Q: What surface does this minibinder cover on its target, a transposase IS200-like domain-containing protein from Dictyobacter?

The target: MEHETLSSHKYQKPIRLKGYDYTSDAAYAITMRAKYHCYILCHPHLRHILETEWTNLAQRFPGVEPATFMVMPDHVHCMLIIHEEAKGTFSVSQVIGAYKSIVFKVWRTHIQETGINLPMSIWQRRFYEHVVRDDSDFAAQTAYILNNPIKAALDKPKS

The starting binder: QPSPDRIFNFLVMAKIDGHPWRVNARIADDGRLLSARPTRRPRAELPDDLTFKATRVAPDRLVVSAKDADDKVLGRITFRRIGDQLYFESADN

The predicted pose of the binder on its target:
């Protein structure tokens, strides 16, 4: 039961982080559900598209930070940060709508190229959002998104 | 199936040196910490010589520790692997 050091990372303060006050940013906890309970989000290539295009949002929307991202079989939980400089430029609906559309287009191209017999349609029309109010709420939303699958797995007896 | 290029991205609350911080952690599929970026608040300062260290403390559990220049632990973030996913479990507050 020995601890194993995997990596060590010296943090260097970037100029942007010095003096930065994240309380002026907007933070959103977001849930996006698959159109049917078909577990399509478990497909390895679709999951790769989901994760890749999530990180790409930062380039597509300057001042938007795609943060925590968790893929479940039939939904995605994530955290989106809109920094102060982008709050009048981009909305959550705009960013999430674009994300859903990009994922659909990349997935559709994959289906067309491979001929795989899987649905092209991925998403339910709407998404759930929770506007994060403060640090306590941020911690609660993080625990809700990230701990519930762990707790369920730990509490289940083995089959 | 795991992807060799897979990176997990987390933004979590963790207490570092007694103060709550948002920490963005990017973690590789093998558990290596690729980056850790705290967001500074106006009423709190981070130590200048902060190091984040990823340690596997159980087959399915990874701890990311924030440490000062004297190797004193200032905060911990615990992640758990279930299947091919890495989950946030807890942070010291």
């Amino acid at each position: 039961m020995e601890h194993e050091t995997l990596s060590s990372h010296k943090y260097q303060k970037p100029i942007r982080l010095k003096g930065y006050d994240y309380t002026s940013d907007a933070a959103y906890a977001i849930t996006m559900r698959a159109k049917y309970h078909c577990y399509i989000l478990c497909h390895p290539h679709l999951r790769h598209i989901l994760e890749t295009e999530w990180t790409n949002l930062a380039q597509r929307f300057p001042g938007v930070e795609p943060a925590t991202f968790m893929v479940m079989p039939d939904h995605v939980h994530c955290m989106l940060i809109i920094h102060e400089e982008a709050k009048g430029t981009f909305s959550v609906s705009q960013v999430i709508g674009a994300y859903k559309s990009i994922v659909f287009k990349v997935w559709r191209t994959h289906i067309q190229e491979t001929g795989i017999n899987l649905p092209m349609s991925i998403w339910q029309r709407r998404f759930y959002e929770h506007v994060v109010r403060d640090d306590s709420d941020f911690a609660a939303q993080t625990a809700y998104i990230l701990n519930n699958p762990i707790k369920a797995a730990l509490d289940k007896p083995k089959s | 199936q795991p992807s060799p290029d897979r990176i997990f991205n987390f933004l979590v609350m963790a207490k570092i040196d007694g103060h709550p911080w948002r920490v963005n952690a990017r973690i590789a599929d093998d558990g290596r910490l690729l980056s850790a970026r705290p967001t500074r608040r106006p009423r709190a300062e981070l130590p200048d010589d902060l190091t984040f260290k990823a340690t596997r403390v159980a087959p399915d559990r990874l701890v990311v520790s924030a440490k000062d220049a004297d190797d004193k632990v200032l905060g911990r973030i615990t992640f758990r692997r279930i299947g091919d996913q890495l989950y946030f479990e807890s942070a010291d507050n």

A: It begins across the target's strand around Phe69, the helices bearing Glu51 and Phe138, and the N-terminal stretch. All structures and binding effects here are computed and would need confirming by experiment. Each round mutates the parent, the best binder so far.

Q: Binder Leu33, in a loop, makes a backbone hydrogen bond to target Ser7, and Ala36 on strand 3 grazes target His9 and Tyr11. With L33Y and A36R, is the prediction gain, loss or wash?

A: Loss. No reliable pose emerges. Either larger side chain might crowd the target's N-terminal stretch.

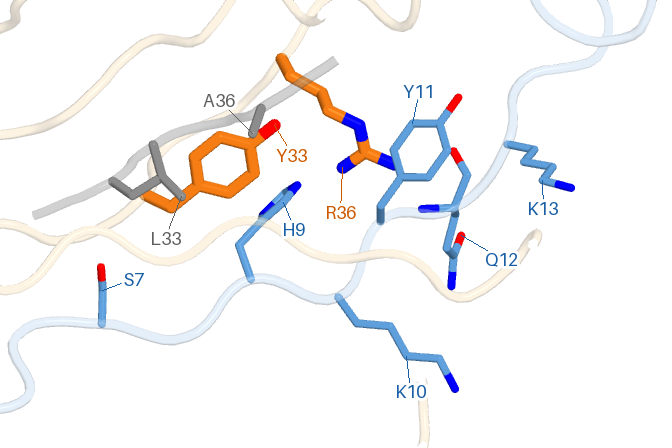
L33Y and A36R overlaid on the parent's pose near target Ser7, His9 and Tyr11, with old side chains gray, new ones orange and target residues blue. Throughout, dashed lines are the polar contacts of just the one model drawn; the description keeps to bonds found in a majority of the models.

Q: Binder Phe88 on strand 7 rests against target Thr142 and Leu146. Would F88Y, with L33R in the loop by Ser7, loosen the modelled grip?

A: Yes, and the placement becomes uncertain. Tyrosine's hydroxyl may suit that largely nonpolar patch poorly, but L33R could equally be responsible.

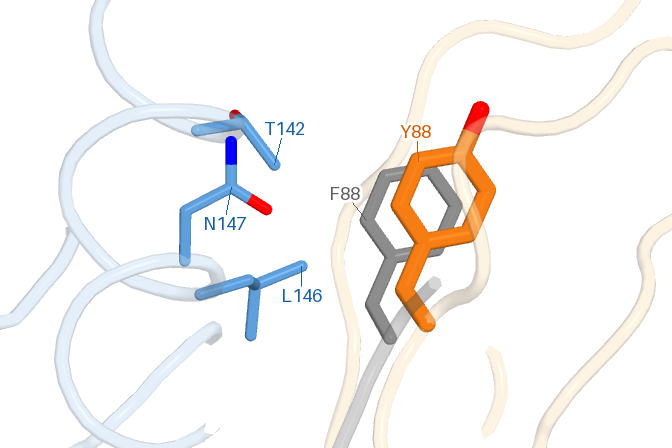
F88Y beside target Thr142, Leu146 and Asn147.

Q: Binder Arg37 on strand 3 brushes target Tyr11, and the loop residue Leu50 bonds to it backbone to backbone. What's the predicted verdict on R37P with L50Q?

A: Unfavourable, with weaker binding and no dependable pose. Proline lacks a backbone NH and may disrupt the strand.

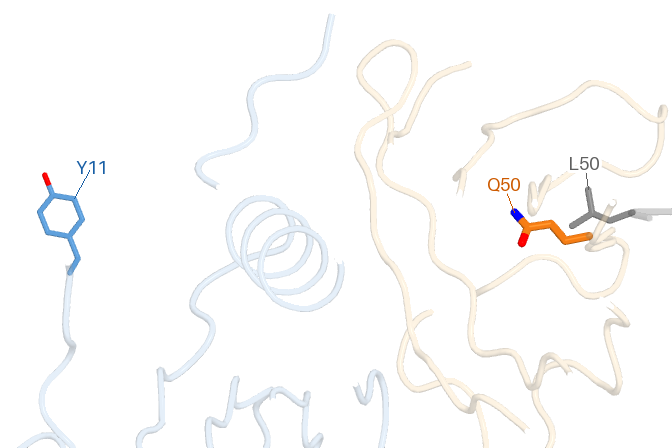
L50Q beside target Tyr11.

Q: Binder Val12 on strand 1 touches target Thr142, and Arg40 in a loop touches target Lys18. Computed verdict on V12L with R40V?

A: Detrimental. With the docking unresolved, no contacts are available to explain why.

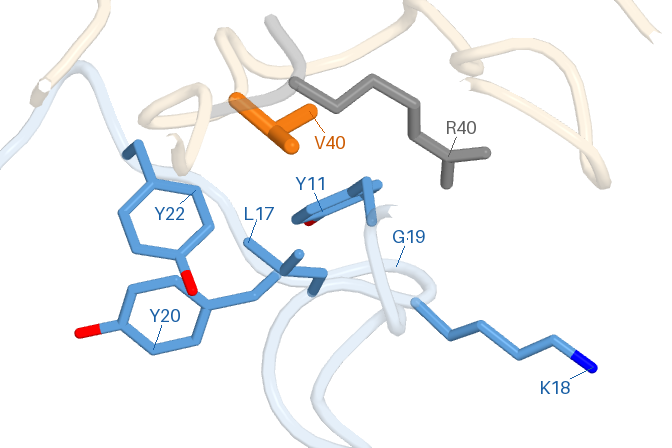
R40V near target Leu17, Lys18 and Tyr22.

Q: Binder Arg22 on strand 2 lies against target Phe138, while Thr51 on strand 4 skims target Ser8, His9 and Lys10. True or false: R22F with T51Y is predicted to bind less well than the parent.

A: True, and its pose is doubtful. Arginine may fit better because the acidic target Asp135 lies nearby.

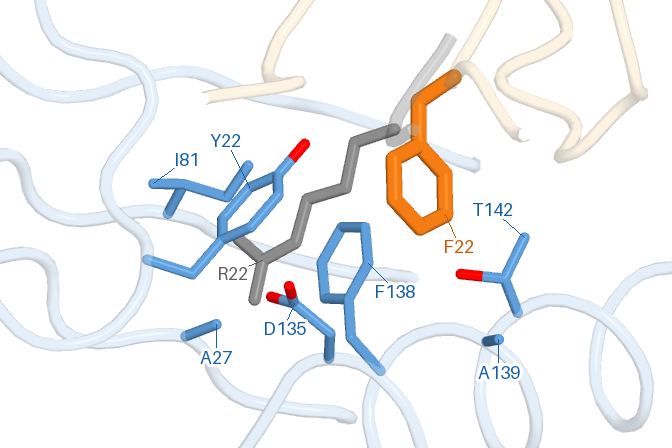
R22F near target Tyr22, Asp135 and Phe138.

Q: Binder Gly31, in a loop, hardly reaches target Leu6. Gln85 on strand 7 hydrogen-bonds to target Val71's backbone. How does predicted binding shift with G31L and Q85Y?

A: Downward, without a trustworthy pose. The loop may need glycine's flexibility, or tyrosine may forfeit glutamine's bond.

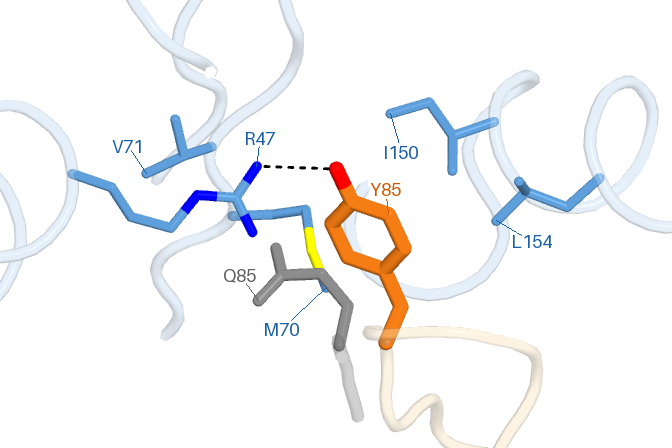
Q85Y near target Arg47, Met70 and Val71.

Q: Binder Asn9 on strand 1 pairs its backbone with target Phe69, and Thr51 skims target Ser8 to Lys10. N9I with T51V: predicted gain, loss or wash?

A: A large gain, giving a new parent. Ile9 keeps the pairing and packs against target Thr55, Ala67 and Phe69. Binder Asp5 and Ile7 add backbone bonds to target His48 and Glu51, though Val12 and Met13 lose some packing. Val51 stays marginal, so nonpolar packing at position 9 is the likelier cause.

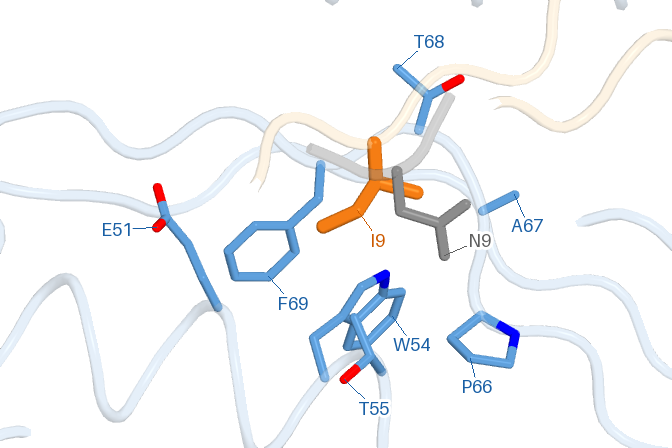
N9I among target Thr55, Ala67 and Phe69.

Q: Binder Thr55 on strand 4 contacts target His3, Glu4 and Thr5, while Ala91 on strand 7 has no stable contact. Would T55K with A91V loosen the modelled grip?

A: Yes. Lys55 retains only Thr5, which binder Lys53 now leaves, and Val91 adds no contact. Lysine forms no salt bridge with Glu4, so a nearby acid apparently isn't enough to favour it.

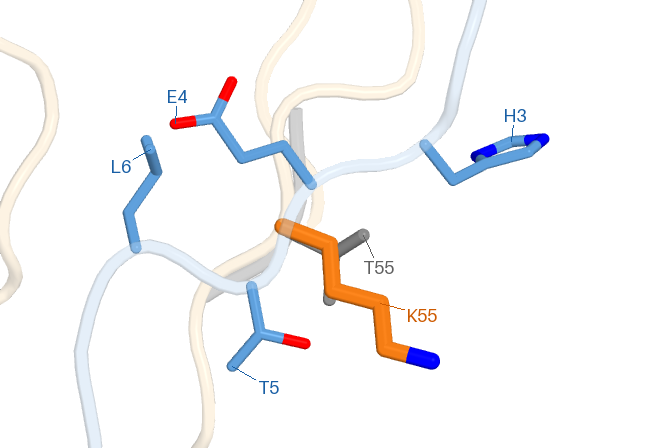
T55K beside target His3, Glu4 and Thr5.

Q: Binder Pro42, in a loop, now just grazes target Asp21, and Val51 skims target Ser8 to Lys10. What's the predicted verdict on P42K with the reversion V51T?

A: Favourable: binding improves, and both carry forward. Both positions stay peripheral, but binder Arg41 regains a salt bridge with target Asp135, while Arg37 leaves target Tyr11. Positive charge may suit this loop's acidic neighbours. Valine at 51 seems dispensable.

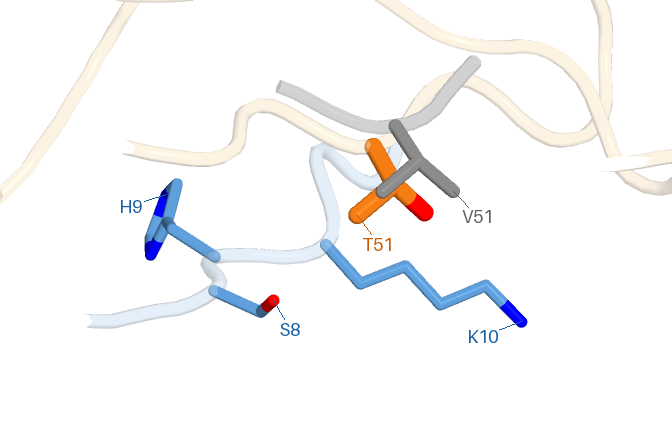
V51T beside target Ser8, His9 and Lys10.

Q: Binder Ala54 on strand 4 pairs with the backbone of target Leu6 and Ser7, and Leu33 bonds to Ser7. Computed verdict on L33M with A54G?

A: Strongly detrimental. Met33 keeps its bond, but Gly54 pairs only with Leu6. Farther off, binder Ile7 loses its bond to target Glu51, and Ile9 its packing on Phe69. Glycine may loosen the strand, though every variant replacing Leu33 has also fared worse.

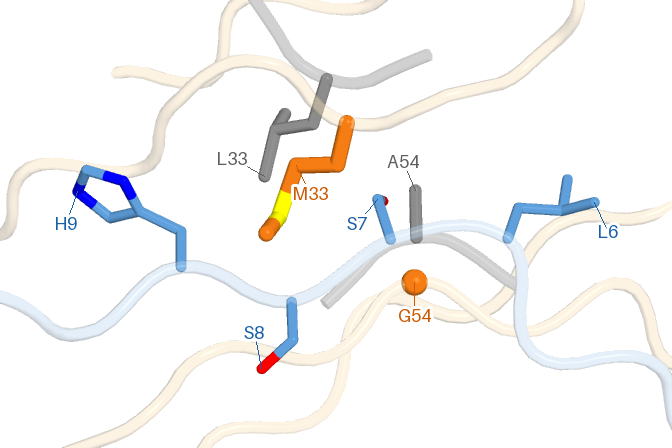
A54G and L33M near target Leu6 and Ser7.

Q: The binder's loop residues Gly31 and Lys42 lightly touch target Leu6 and Asp21, respectively. True or false: G31N with K42E is predicted to bind less well than the parent.

A: True, by a wide margin, and no convincing pose remains. Glutamate could repel Asp21, consistent with lysine's better showing, but losing Gly31 may matter too.

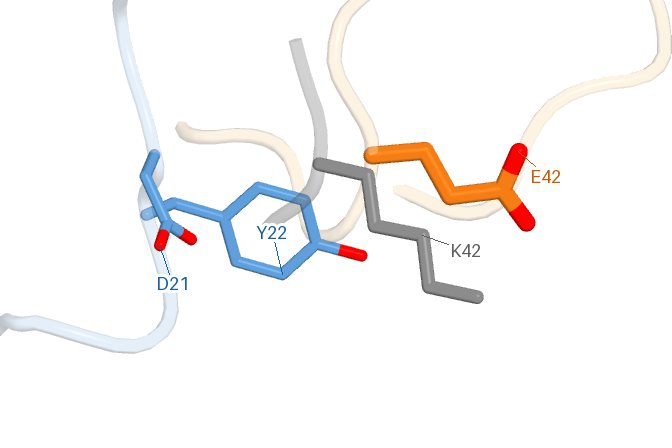
K42E near target Asp21 and Tyr22.

Q: In one binder loop, Asp48 forms a salt bridge with target Lys13, and Leu50 pairs with target Tyr11's backbone. How does predicted binding shift with D48E and L50H?

A: Downward. Neither new residue holds a steady contact, and binder Leu46 also releases Tyr11 and Lys13. Glutamate preserves the charge, so the loop's shape may be what suffers.

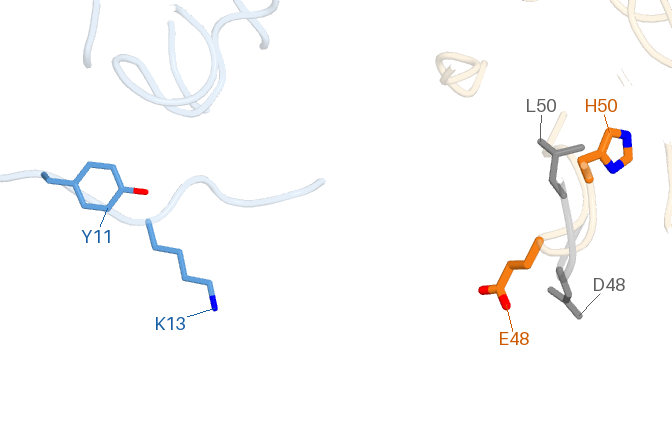
L50H and D48E near target Tyr11 and Lys13.

Q: Binder Ile9 packs against target Thr55, Ala67 and Phe69, also pairing with Phe69's backbone. The binder's own Thr55 touches target His3 and Glu4. I9F with T55E: predicted gain, loss or wash?

A: A large gain, and both join the parent. Phe9 gives up the backbone pairing but spreads over target Glu51, Trp54, Thr55, Thr68 and Phe69. Binder Ile7 and Asn24 add packing on target Glu51 and Ala67. Glu55 has no lasting contact, so the ring probably matters most, filling the space between helix and strand, though it isn't tested alone.

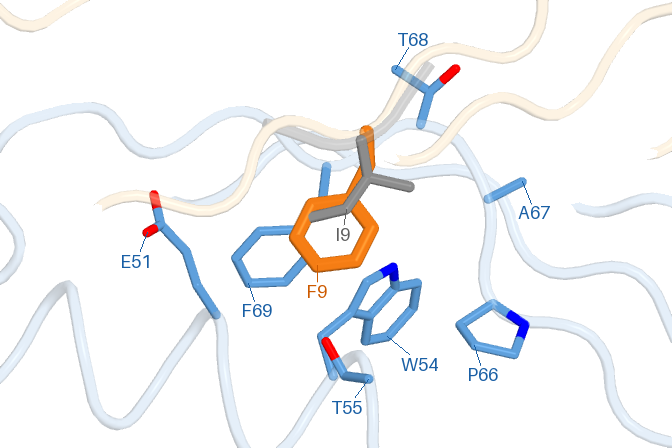
I9F among target Glu51, Trp54, Thr55 and Phe69.

Q: Binder Leu11 on strand 1 nestles against target Ala67, Met79, Ile81 and Phe138, with a backbone bond to Thr68. Binder Thr51 brushes target Tyr11. Would L11T with T51I loosen the modelled grip?

A: Yes, greatly. Thr11 makes backbone bonds to target Thr68 and Thr142 but packs only against Phe138, and Ile51 stays marginal. Small, polar threonine likely leaves this hydrophobic pocket underfilled.

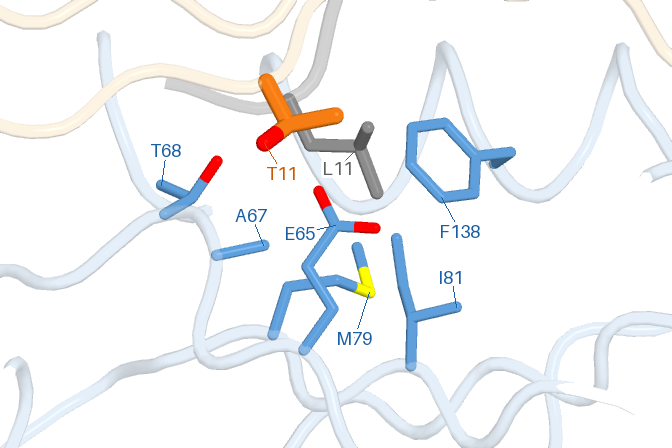
L11T near target Ala67, Met79, Ile81 and Phe138.

Q: Binder Arg6, in a loop, forms a salt bridge with target Glu51 and leans on the like-charged Arg47. Binder Ser35 on strand 3 grazes target His9. What's the predicted verdict on R6T with S35D?

A: Very unfavourable, with much weaker binding and an unreliable pose. Losing the salt bridge may outweigh any relief from repulsion, though Asp35 could contribute.

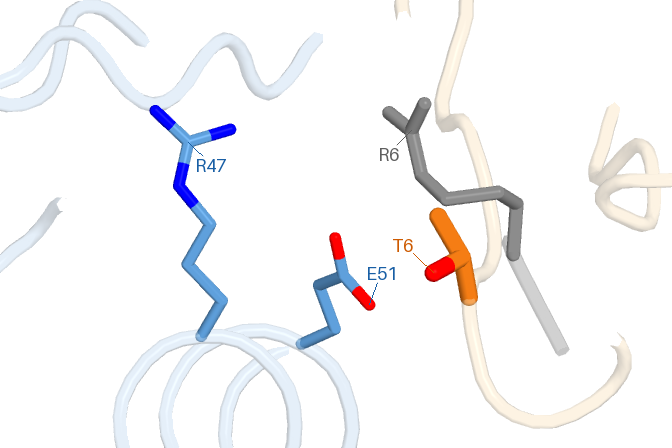
R6T beside target Arg47 and Glu51.

Q: Which design comes out best, and what does this target want?

A: The one carrying N9F, P42K and T55E, which has a confidently modelled interface and is predicted to bind far better than the start.

Its sequence: QPSPDRIFFFLVMAKIDGHPWRVNARIADDGRLLSARPTRRKRAELPDDLTFKAERVAPDRLVVSAKDADDKVLGRITFRRIGDQLYFESADN

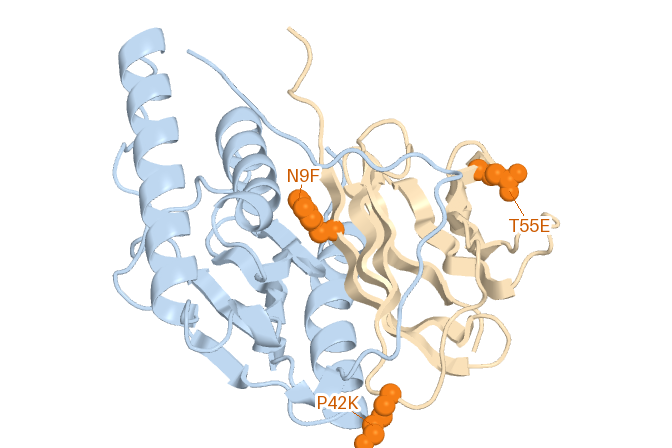
The final complex, with the target pale blue, the binder pale orange and side chains that differ from the start as orange spheres.

The predictions favour an interface centred on the binder's strand 1: a large nonpolar residue at 9, preferably aromatic, against target Trp54 and Phe69, and leucine at 11 in the pocket by Met79 and Ile81. Binder Phe10 and Phe88 cover target Leu146, and Tyr87 covers Pro149 and Ile150.

Around that core, they favour complementary charges, with binder Arg6, Arg22, Arg37 and Asp84 meeting target Glu51, Asp135, Glu65 and Arg47, respectively, and lysine over glutamate at 42.

They disfavour a small polar residue at 11, glycine at 54, proline in strand 3, and replacing binder Gly31, Leu33 or Leu50. Because the mutations come in pairs, each individual preference remains an inference.